The starting design is a 120-residue nanobody (VHH) modelled against an ImmA/IrrE family metallo-endopeptidase from the Terrabacteria group, or possibly one domain of it. All structures and outcomes described here are computed, not measured.

Target sequence: MFGIVLQPASILEHMFDVEDFACSLGIKVVESSKARFGYFCRDTGTIVVPTGVPARLRRSMIAHELGHAVYGHTVSDAKSERQADEYAARLLITEKEYRRAETMFGQDVDTLAYELNVTPSLIIAWREQFSETRCQ

Starting nanobody, numbered sequentially along the chain: QVQLQESGGGLVQAGGSLRLSCAASGRTFDINAMAWFRQTPGKEREFVAAIFVPSGITLYADSVKGRLTISRGNAKNTVSLQMNVLKPDDTAVYYCAAITIDYDTPSHYWGQGTQVTVSS

Modelled complex:
Amino acid sequence: MFGIVLQPASILEHMFDVEDFACSLGIKVVESSKARFGYFCRDTGTIVVPTGVPARLRRSMIAHELGHAVYGHTVSDAKSERQADEYAARLLITEKEYRRAETMFGQDVDTLAYELNVTPSLIIAWREQFSETRCQ
Amino acid sequence: QVQLQESGGGLVQAGGSLRLSCAASGRTFDINAMAWFRQTPGKEREFVAAIFVPSGITLYADSVKGRLTISRGNAKNTVSLQMNVLKPDDTAVYYCAAITIDYDTPSHYWGQGTQVTVSS
Repeated sequence: MFGIVLQPASILEHMFDVEDFACSLGIKVVESSKARFGYFCRDTGTIVVPTGVPARLRRSMIAHELGHAVYGHTVSDAKSERQADEYAARLLITEKEYRRAETMFGQDVDTLAYELNVTPSLIIAWREQFSETRCQ
Repeated sequence: QVQLQESGGGLVQAGGSLRLSCAASGRTFDINAMAWFRQTPGKEREFVAAIFVPSGITLYADSVKGRLTISRGNAKNTVSLQMNVLKPDDTAVYYCAAITIDYDTPSHYWGQGTQVTVSS
């Protein structure tokens, strides 16, 4: 994949590369045609993603699996999946980026997910997590 | 924001052992991971080992597995690198790193480095 994909530059000030971030922690990211979904293999320090997924889904998947690695999840249940989404949202979406997108495009989840280059579940996780921790 | 202080470097004979330590201070509650990297002259920094702060999960470069061990130190926000069965190829400046995440672009913070020299 060597083509250049131009993204809307007006909303994303800093294009965060989640794959480079994973690599800086010693985590390998590989694609597999046999994988049906993303997963983290603790024994090899490897995140596996399916081949052929769109870039928005791919970066969201990598960030989600990093969340499982960081928290040490060994089972997939509602709590661990929420924690991984919360981690991914915190990793991929800065507060500055979110507020700018919300100001420019409104509060529609699908619109924000498109403009912030993530899956809709990460917008939901961002909102719920931020709302729960705002105490000022 | 985060300051890192390394210690424990030095000169050691091949086959010997050495223990590096790194203490983080400042805004440490955002630290997601701590890691060790190393660098020889003329080469880029090389990943050695990392520990995820919340889980304690450790990761290692293939070249050091079984010989080097990262662990939490005795003091809060401290990590150690136990280095056993050292080889001349392990000679390098070893850097501690802290990685932070908090609704902002992730940041890497680096220590000043500590020299490890393994003589044959």

The nanobody sits on a largely helical surface. Its CDR2 covers target Leu25 to Ile27 and Ala69 to Tyr71, while framework Phe47 rests on target Leu25 and Gly26. CDR3 stretches from target Phe16 and Phe21 across Arg90 and Leu91 to Trp126, and Asn32 in CDR1 hydrogen-bonds to target Tyr87. Each step swaps binder residues in the best design so far, called the reference.

## Step 1: Position 32

Next to the reference, the Asn32Gln variant is predicted to bind worse. The longer amide lies against target Tyr87 without keeping the hydrogen bond. Binder Tyr103 also loses its packing on target Arg90 and Trp126 and its hydrogen bond to Gln129, so the cost may extend beyond CDR1.

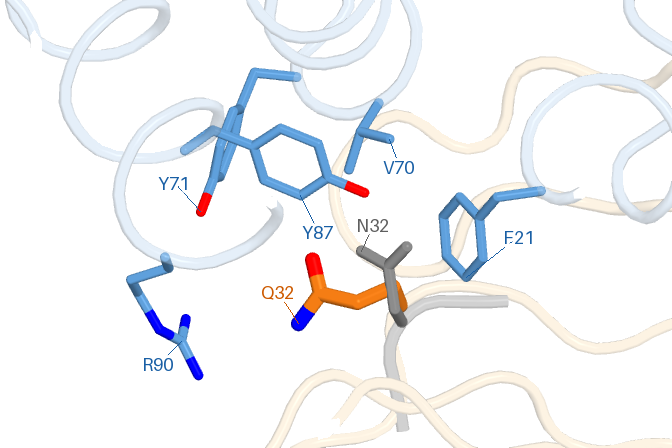
Asn32Gln near target Val70 and Tyr87, with the old side chain gray, the new one orange and target residues blue. Each close-up shows one of several predicted models, with close polar atoms joined by dashes; some don't hold up in repeat predictions, and the text doesn't count them.

## Step 2: CDR1 and CDR3

Asn32Asp/Ile101Glu/Asp102Asn/Tyr103Phe reads as a loss for predicted binding. Glu101 forms a salt bridge with target Arg90 but gives up isoleucine's contacts with Phe21 and Leu91. Phe103 retains only target Arg90, and Asp32 no longer bonds to Tyr87. The new charge pair seems not to repay the lost packing, although no swap is isolated.

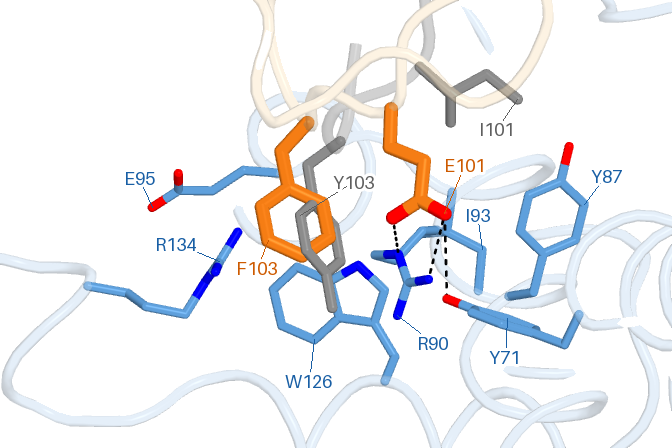
Tyr103Phe and Ile101Glu among target Tyr87, Arg90, Glu95 and Trp126.

## Step 3: Position 106

With Pro106Val, the computed outcome is essentially no change. Valine, similarly compact and nonpolar, covers target Phe16 and Phe21 as proline does. Other CDR3 contacts rearrange around target Arg90 and Glu95 without net benefit, and proline stays.

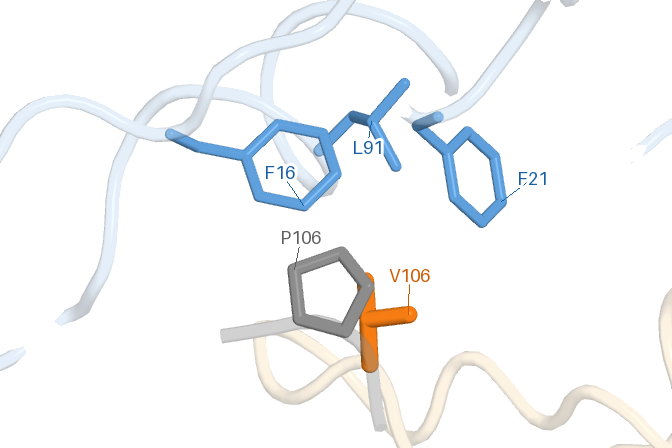
Pro106Val beside target Phe16, Phe21 and Leu91.

## Step 4: Position 32

The Asn32Ile variant is expected to bind less well than the reference. Isoleucine packs against target Val70 and Tyr87, but its side chain cannot hydrogen-bond. As with glutamine here, binder Tyr103 leaves target Trp126, which may contribute to both declines.

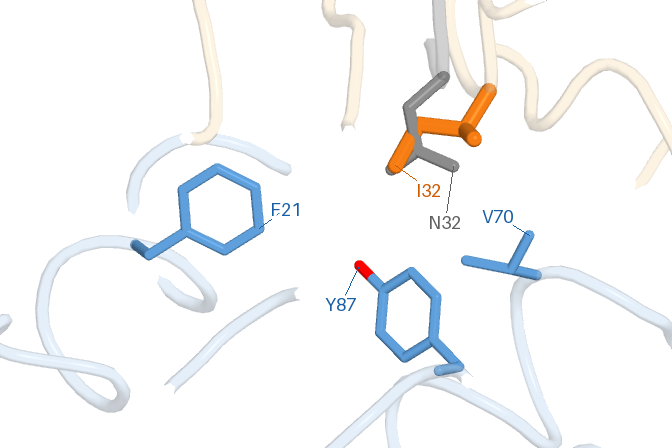
Asn32Ile with target Phe21, Val70 and Tyr87.

## Step 5: Positions 55 and 59

Ser55Ile/Leu59Phe amounts to a large predicted loss. Ser55 hydrogen-bonds to the target backbone at Ala69 and Val70, whereas isoleucine merely rests on Tyr71 and Gly72. Phe59 shifts from target Gly26 and Ile27 to Phe40 and Gly45, and CDR3 sheds contacts too. Losing serine's anchorage is a plausible cause, though either swap could be responsible.

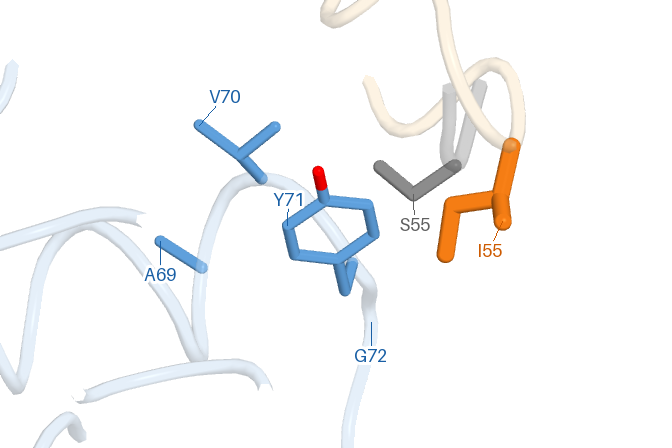
Ser55Ile alongside target Ala69 to Gly72.

## Step 6: Position 54

The swap Pro54Ile brings an improvement in modelled binding and enters the reference. Isoleucine keeps proline's contact with target Tyr71 but not with Val70, so local packing hardly explains the result. Farther away, binder Pro106 gains target Leu91 and binder His108 gains Phe21, suggesting a subtle reseating of the nanobody.

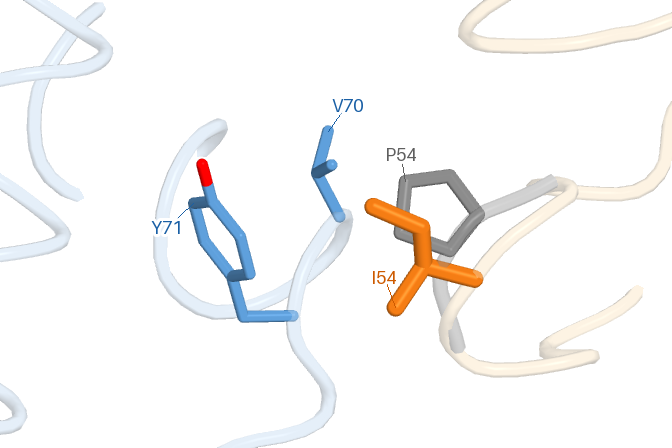
Pro54Ile next to target Val70 and Tyr71.

## Step 7: Positions 104 and 108

Compared with the reference, Asp104Glu/His108Phe is predicted to bind better, and both swaps are kept. Position 104 only grazes target Thr94 with either acid. Phe108 extends histidine's contact with target Phe21 to Leu25, and binder Tyr103 reaches target Phe130. A nonpolar ring on a hydrophobic patch is the likelier explanation, though it is not tested alone.

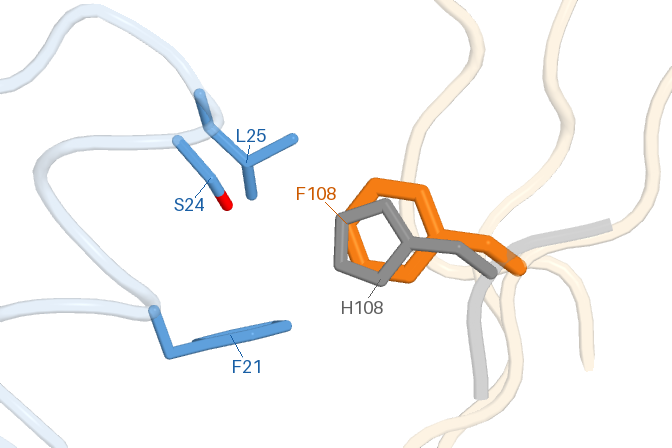
His108Phe against target Phe21, Ser24 and Leu25.

## Step 8: CDR3

Ile101Val/Asp102Thr/Tyr103Phe/Thr105Gly counts as a gain for computed binding and becomes the reference. The shorter Val101 leaves target Phe21, keeps Tyr87, Arg90 and Leu91, and adds a backbone hydrogen bond to Arg90. Phe103 lacks tyrosine's bond to target Gln129 but preserves its packing and its backbone bond to Glu95. Positions 102 and 105 remain peripheral, and binder Asn32 loses its bond to target Tyr87. The loop may fit more closely, but the credit cannot be divided.

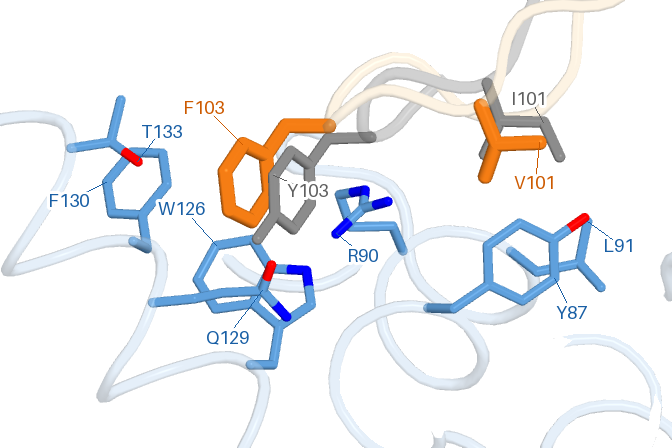
Tyr103Phe and Ile101Val among target Tyr87, Arg90, Leu91, Trp126 and Phe130.

## Step 9: CDR2 and CDR3

Under Ser55Gly/Thr102Ser/Phe103Leu/Gly105Thr, predicted binding declines. Glycine retains the backbone bond to target Val70 but loses serine's hold on Ala69 and Tyr71. Leu103 falls short of target Trp126 and Gln129, and binder Val101 loses its bond to Arg90. Positions 102 and 105 still make little contact, which points tentatively to the smaller side chains at 55 and 103.

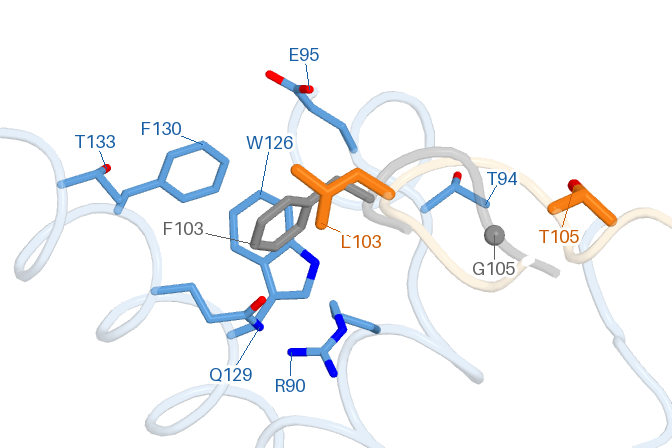
Phe103Leu and Gly105Thr near target Arg90, Thr94, Trp126 and Phe130.

## Step 10: CDR3

The Phe103Val/Gly105Tyr/Pro106Tyr/Phe108Trp variant is modelled as binding far worse than the reference. Val103 keeps only the backbone bond to target Glu95. Tyr106 loses target Phe21 and Leu91, Trp108 moves from Phe21 and Leu25 to Ser24, and Tyr105 just brushes Thr94. Larger rings do not bring more packing here, and stripping several hydrophobic contacts at once probably accounts for the drop.

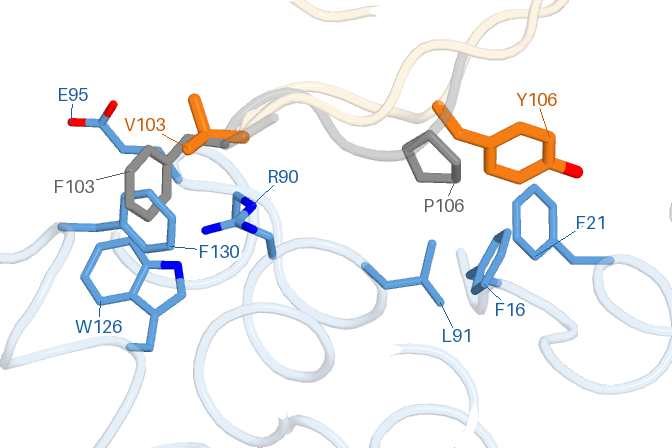
Phe103Val and Pro106Tyr with target Phe16, Phe21, Leu91 and Trp126.

## Step 11: Position 59

Leu59Gln is a non-event for predicted binding, and leucine is retained. Glutamine lies on target Gly26 and Ile27 just as leucine does, although binder Ile57 and Phe108 lose some packing. This site apparently accepts a polar side chain of similar size.

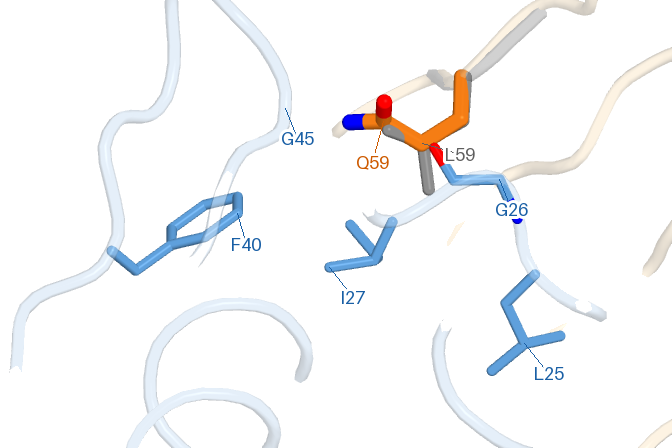
Leu59Gln over target Gly26 and Ile27.

## Step 12: Positions 52 and 101

After Phe52Trp/Val101Tyr, computed binding declines steeply. The variant cannot be placed reliably, so its contacts are unknown. In the reference, Phe52 nestles among target Leu25, Ile27, Ala69 and Val70, and Val101 among Tyr87, Arg90 and Leu91. Either site may lack room for a larger side chain.

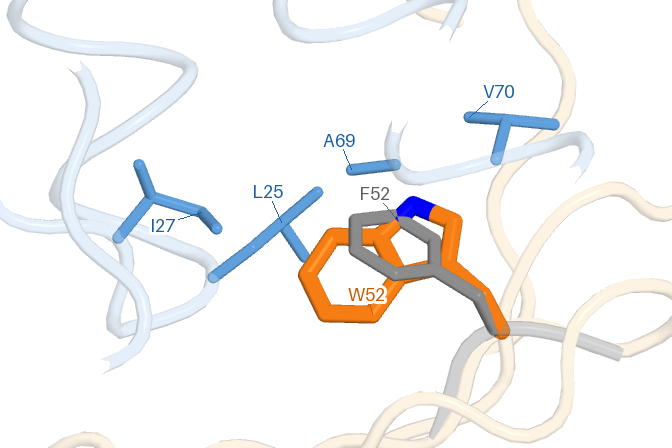
Phe52Trp, laid onto the reference pose, among target Leu25, Ile27, Ala69 and Val70.

## Step 13: Positions 54 and 108

Ile54Asp/Phe108Tyr is expected to bind about as well as the reference and is not adopted. Aspartate largely gives up the packing on target Tyr71. Tyr108 stays on target Phe21 and exchanges the Leu25 contact for a hydrogen bond to Ser24. Both swaps may be mild, or their effects may cancel.

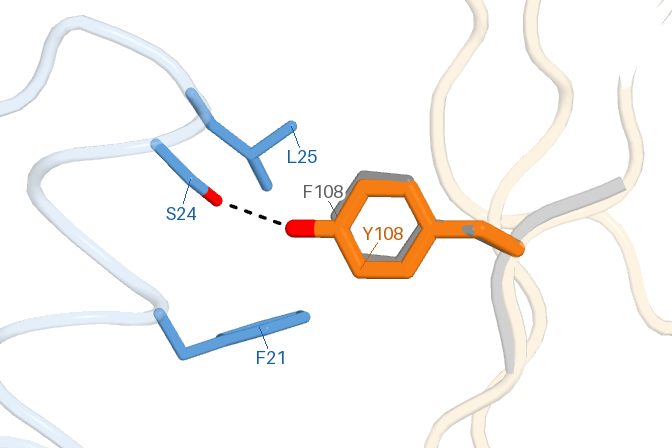
Phe108Tyr beside target Phe21, Ser24 and Leu25.

## Step 14: Position 57

Ile57Pro registers as a loss for modelled binding. Isoleucine spans target Phe40, Arg42 and Ala69, while proline scarcely reaches Ala69. Binder Phe52 also loses target Leu25, and binder Ser55 its backbone bond to Val70, suggesting that proline's constrained ring unsettles CDR2.

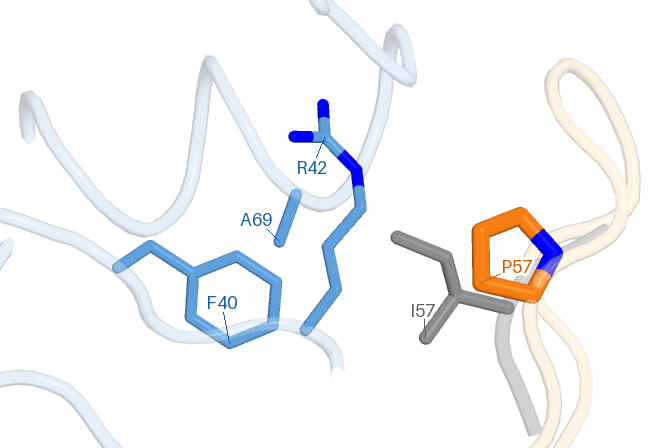
Ile57Pro near target Phe40, Arg42 and Ala69.

## Step 15: Position 102

Thr102Ile leaves predicted binding essentially unchanged, and threonine remains. Both side chains only skim target Arg90, so extra hydrophobicity presumably finds little to cover.

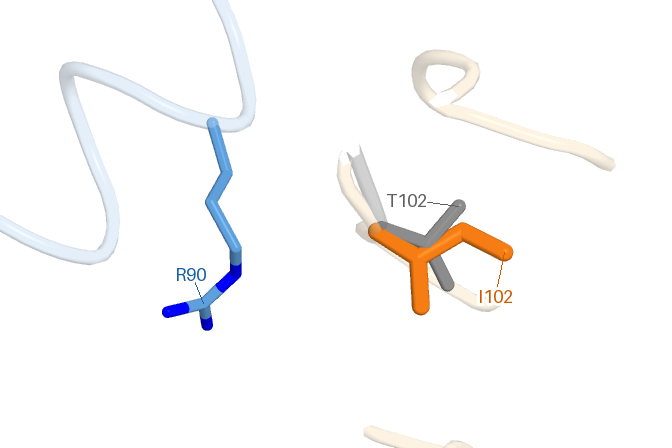
Thr102Ile beside target Arg90.

## Step 16: All three CDRs

Against the reference, Asn32Arg/Phe52Pro/Ile57Gly/Phe103Tyr is predicted to bind far worse. No dependable pose emerges, so any explanation is tentative. Proline and glycine remove side chains that cover target Leu25, Ile27, Phe40 and Ala69, while arginine brings bulk and charge near Tyr87. Tyr103 is accommodated in earlier references and seems a less likely cause.

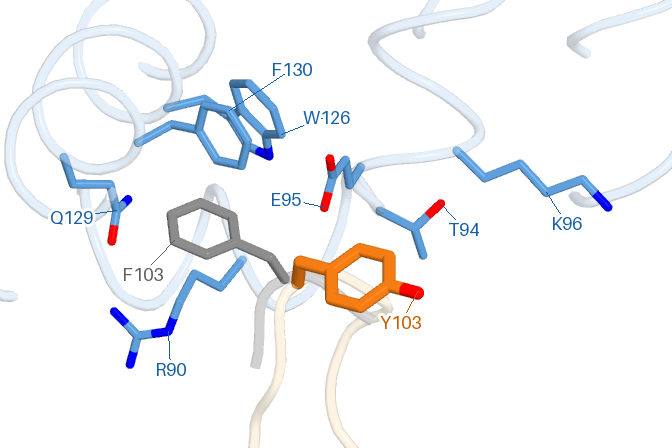
Phe103Tyr, laid onto the reference pose, near target Arg90, Glu95, Trp126 and Phe130.

## What the target favors

The best design is the reference from step 8, carrying Pro54Ile/Ile101Val/Asp102Thr/Tyr103Phe/Asp104Glu/Thr105Gly/His108Phe. It is predicted to bind far better than the start, with a confidently modelled interface.

Final sequence: QVQLQESGGGLVQAGGSLRLSCAASGRTFDINAMAWFRQTPGKEREFVAAIFVISGITLYADSVKGRLTISRGNAKNTVSLQMNVLKPDDTAVYYCAAITVTFEGPSFYWGQGTQVTVSS

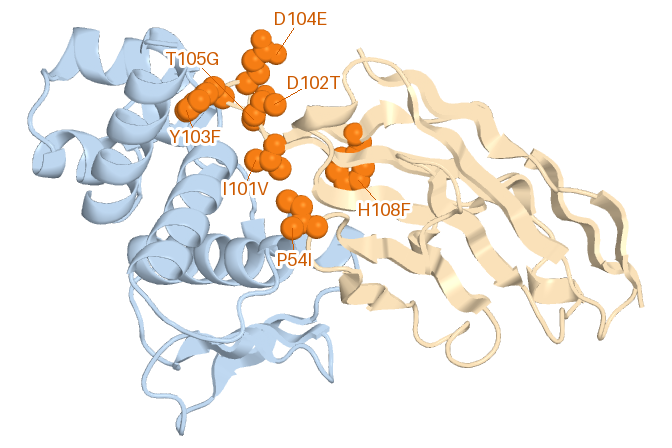
The final complex, with the target pale blue, the binder pale orange and side chains that differ from the start as orange spheres.

The predictions favor well-fitted hydrophobic side chains supported by backbone hydrogen bonds. In CDR2, that means Phe52 between target Leu25 and Val70, Ile57 across Phe40, Arg42 and Ala69, and a small hydroxyl-bearing Ser55 against the backbone of Ala69 and Val70. Isoleucine outperforms proline at binder position 54.

In CDR3, they favor a compact aliphatic residue at 101 against target Tyr87 and Leu91, and an aromatic ring at 103 reaching Trp126 and Phe130, with its backbone bonded to Glu95. Target Phe21 is covered by binder Ile99, a small nonpolar residue at 106, and phenylalanine or perhaps tyrosine at 108. Binder positions 59 and 102 tolerate some variation.

The models argue against glutamine or isoleucine at binder position 32 and proline at 57. Less certainly, because these swaps come in combinations, they discourage replacing Ser55, shrinking the ring at 103, placing large aromatics at 52, 101 or 106, and trading hydrophobic packing for a salt bridge to target Arg90.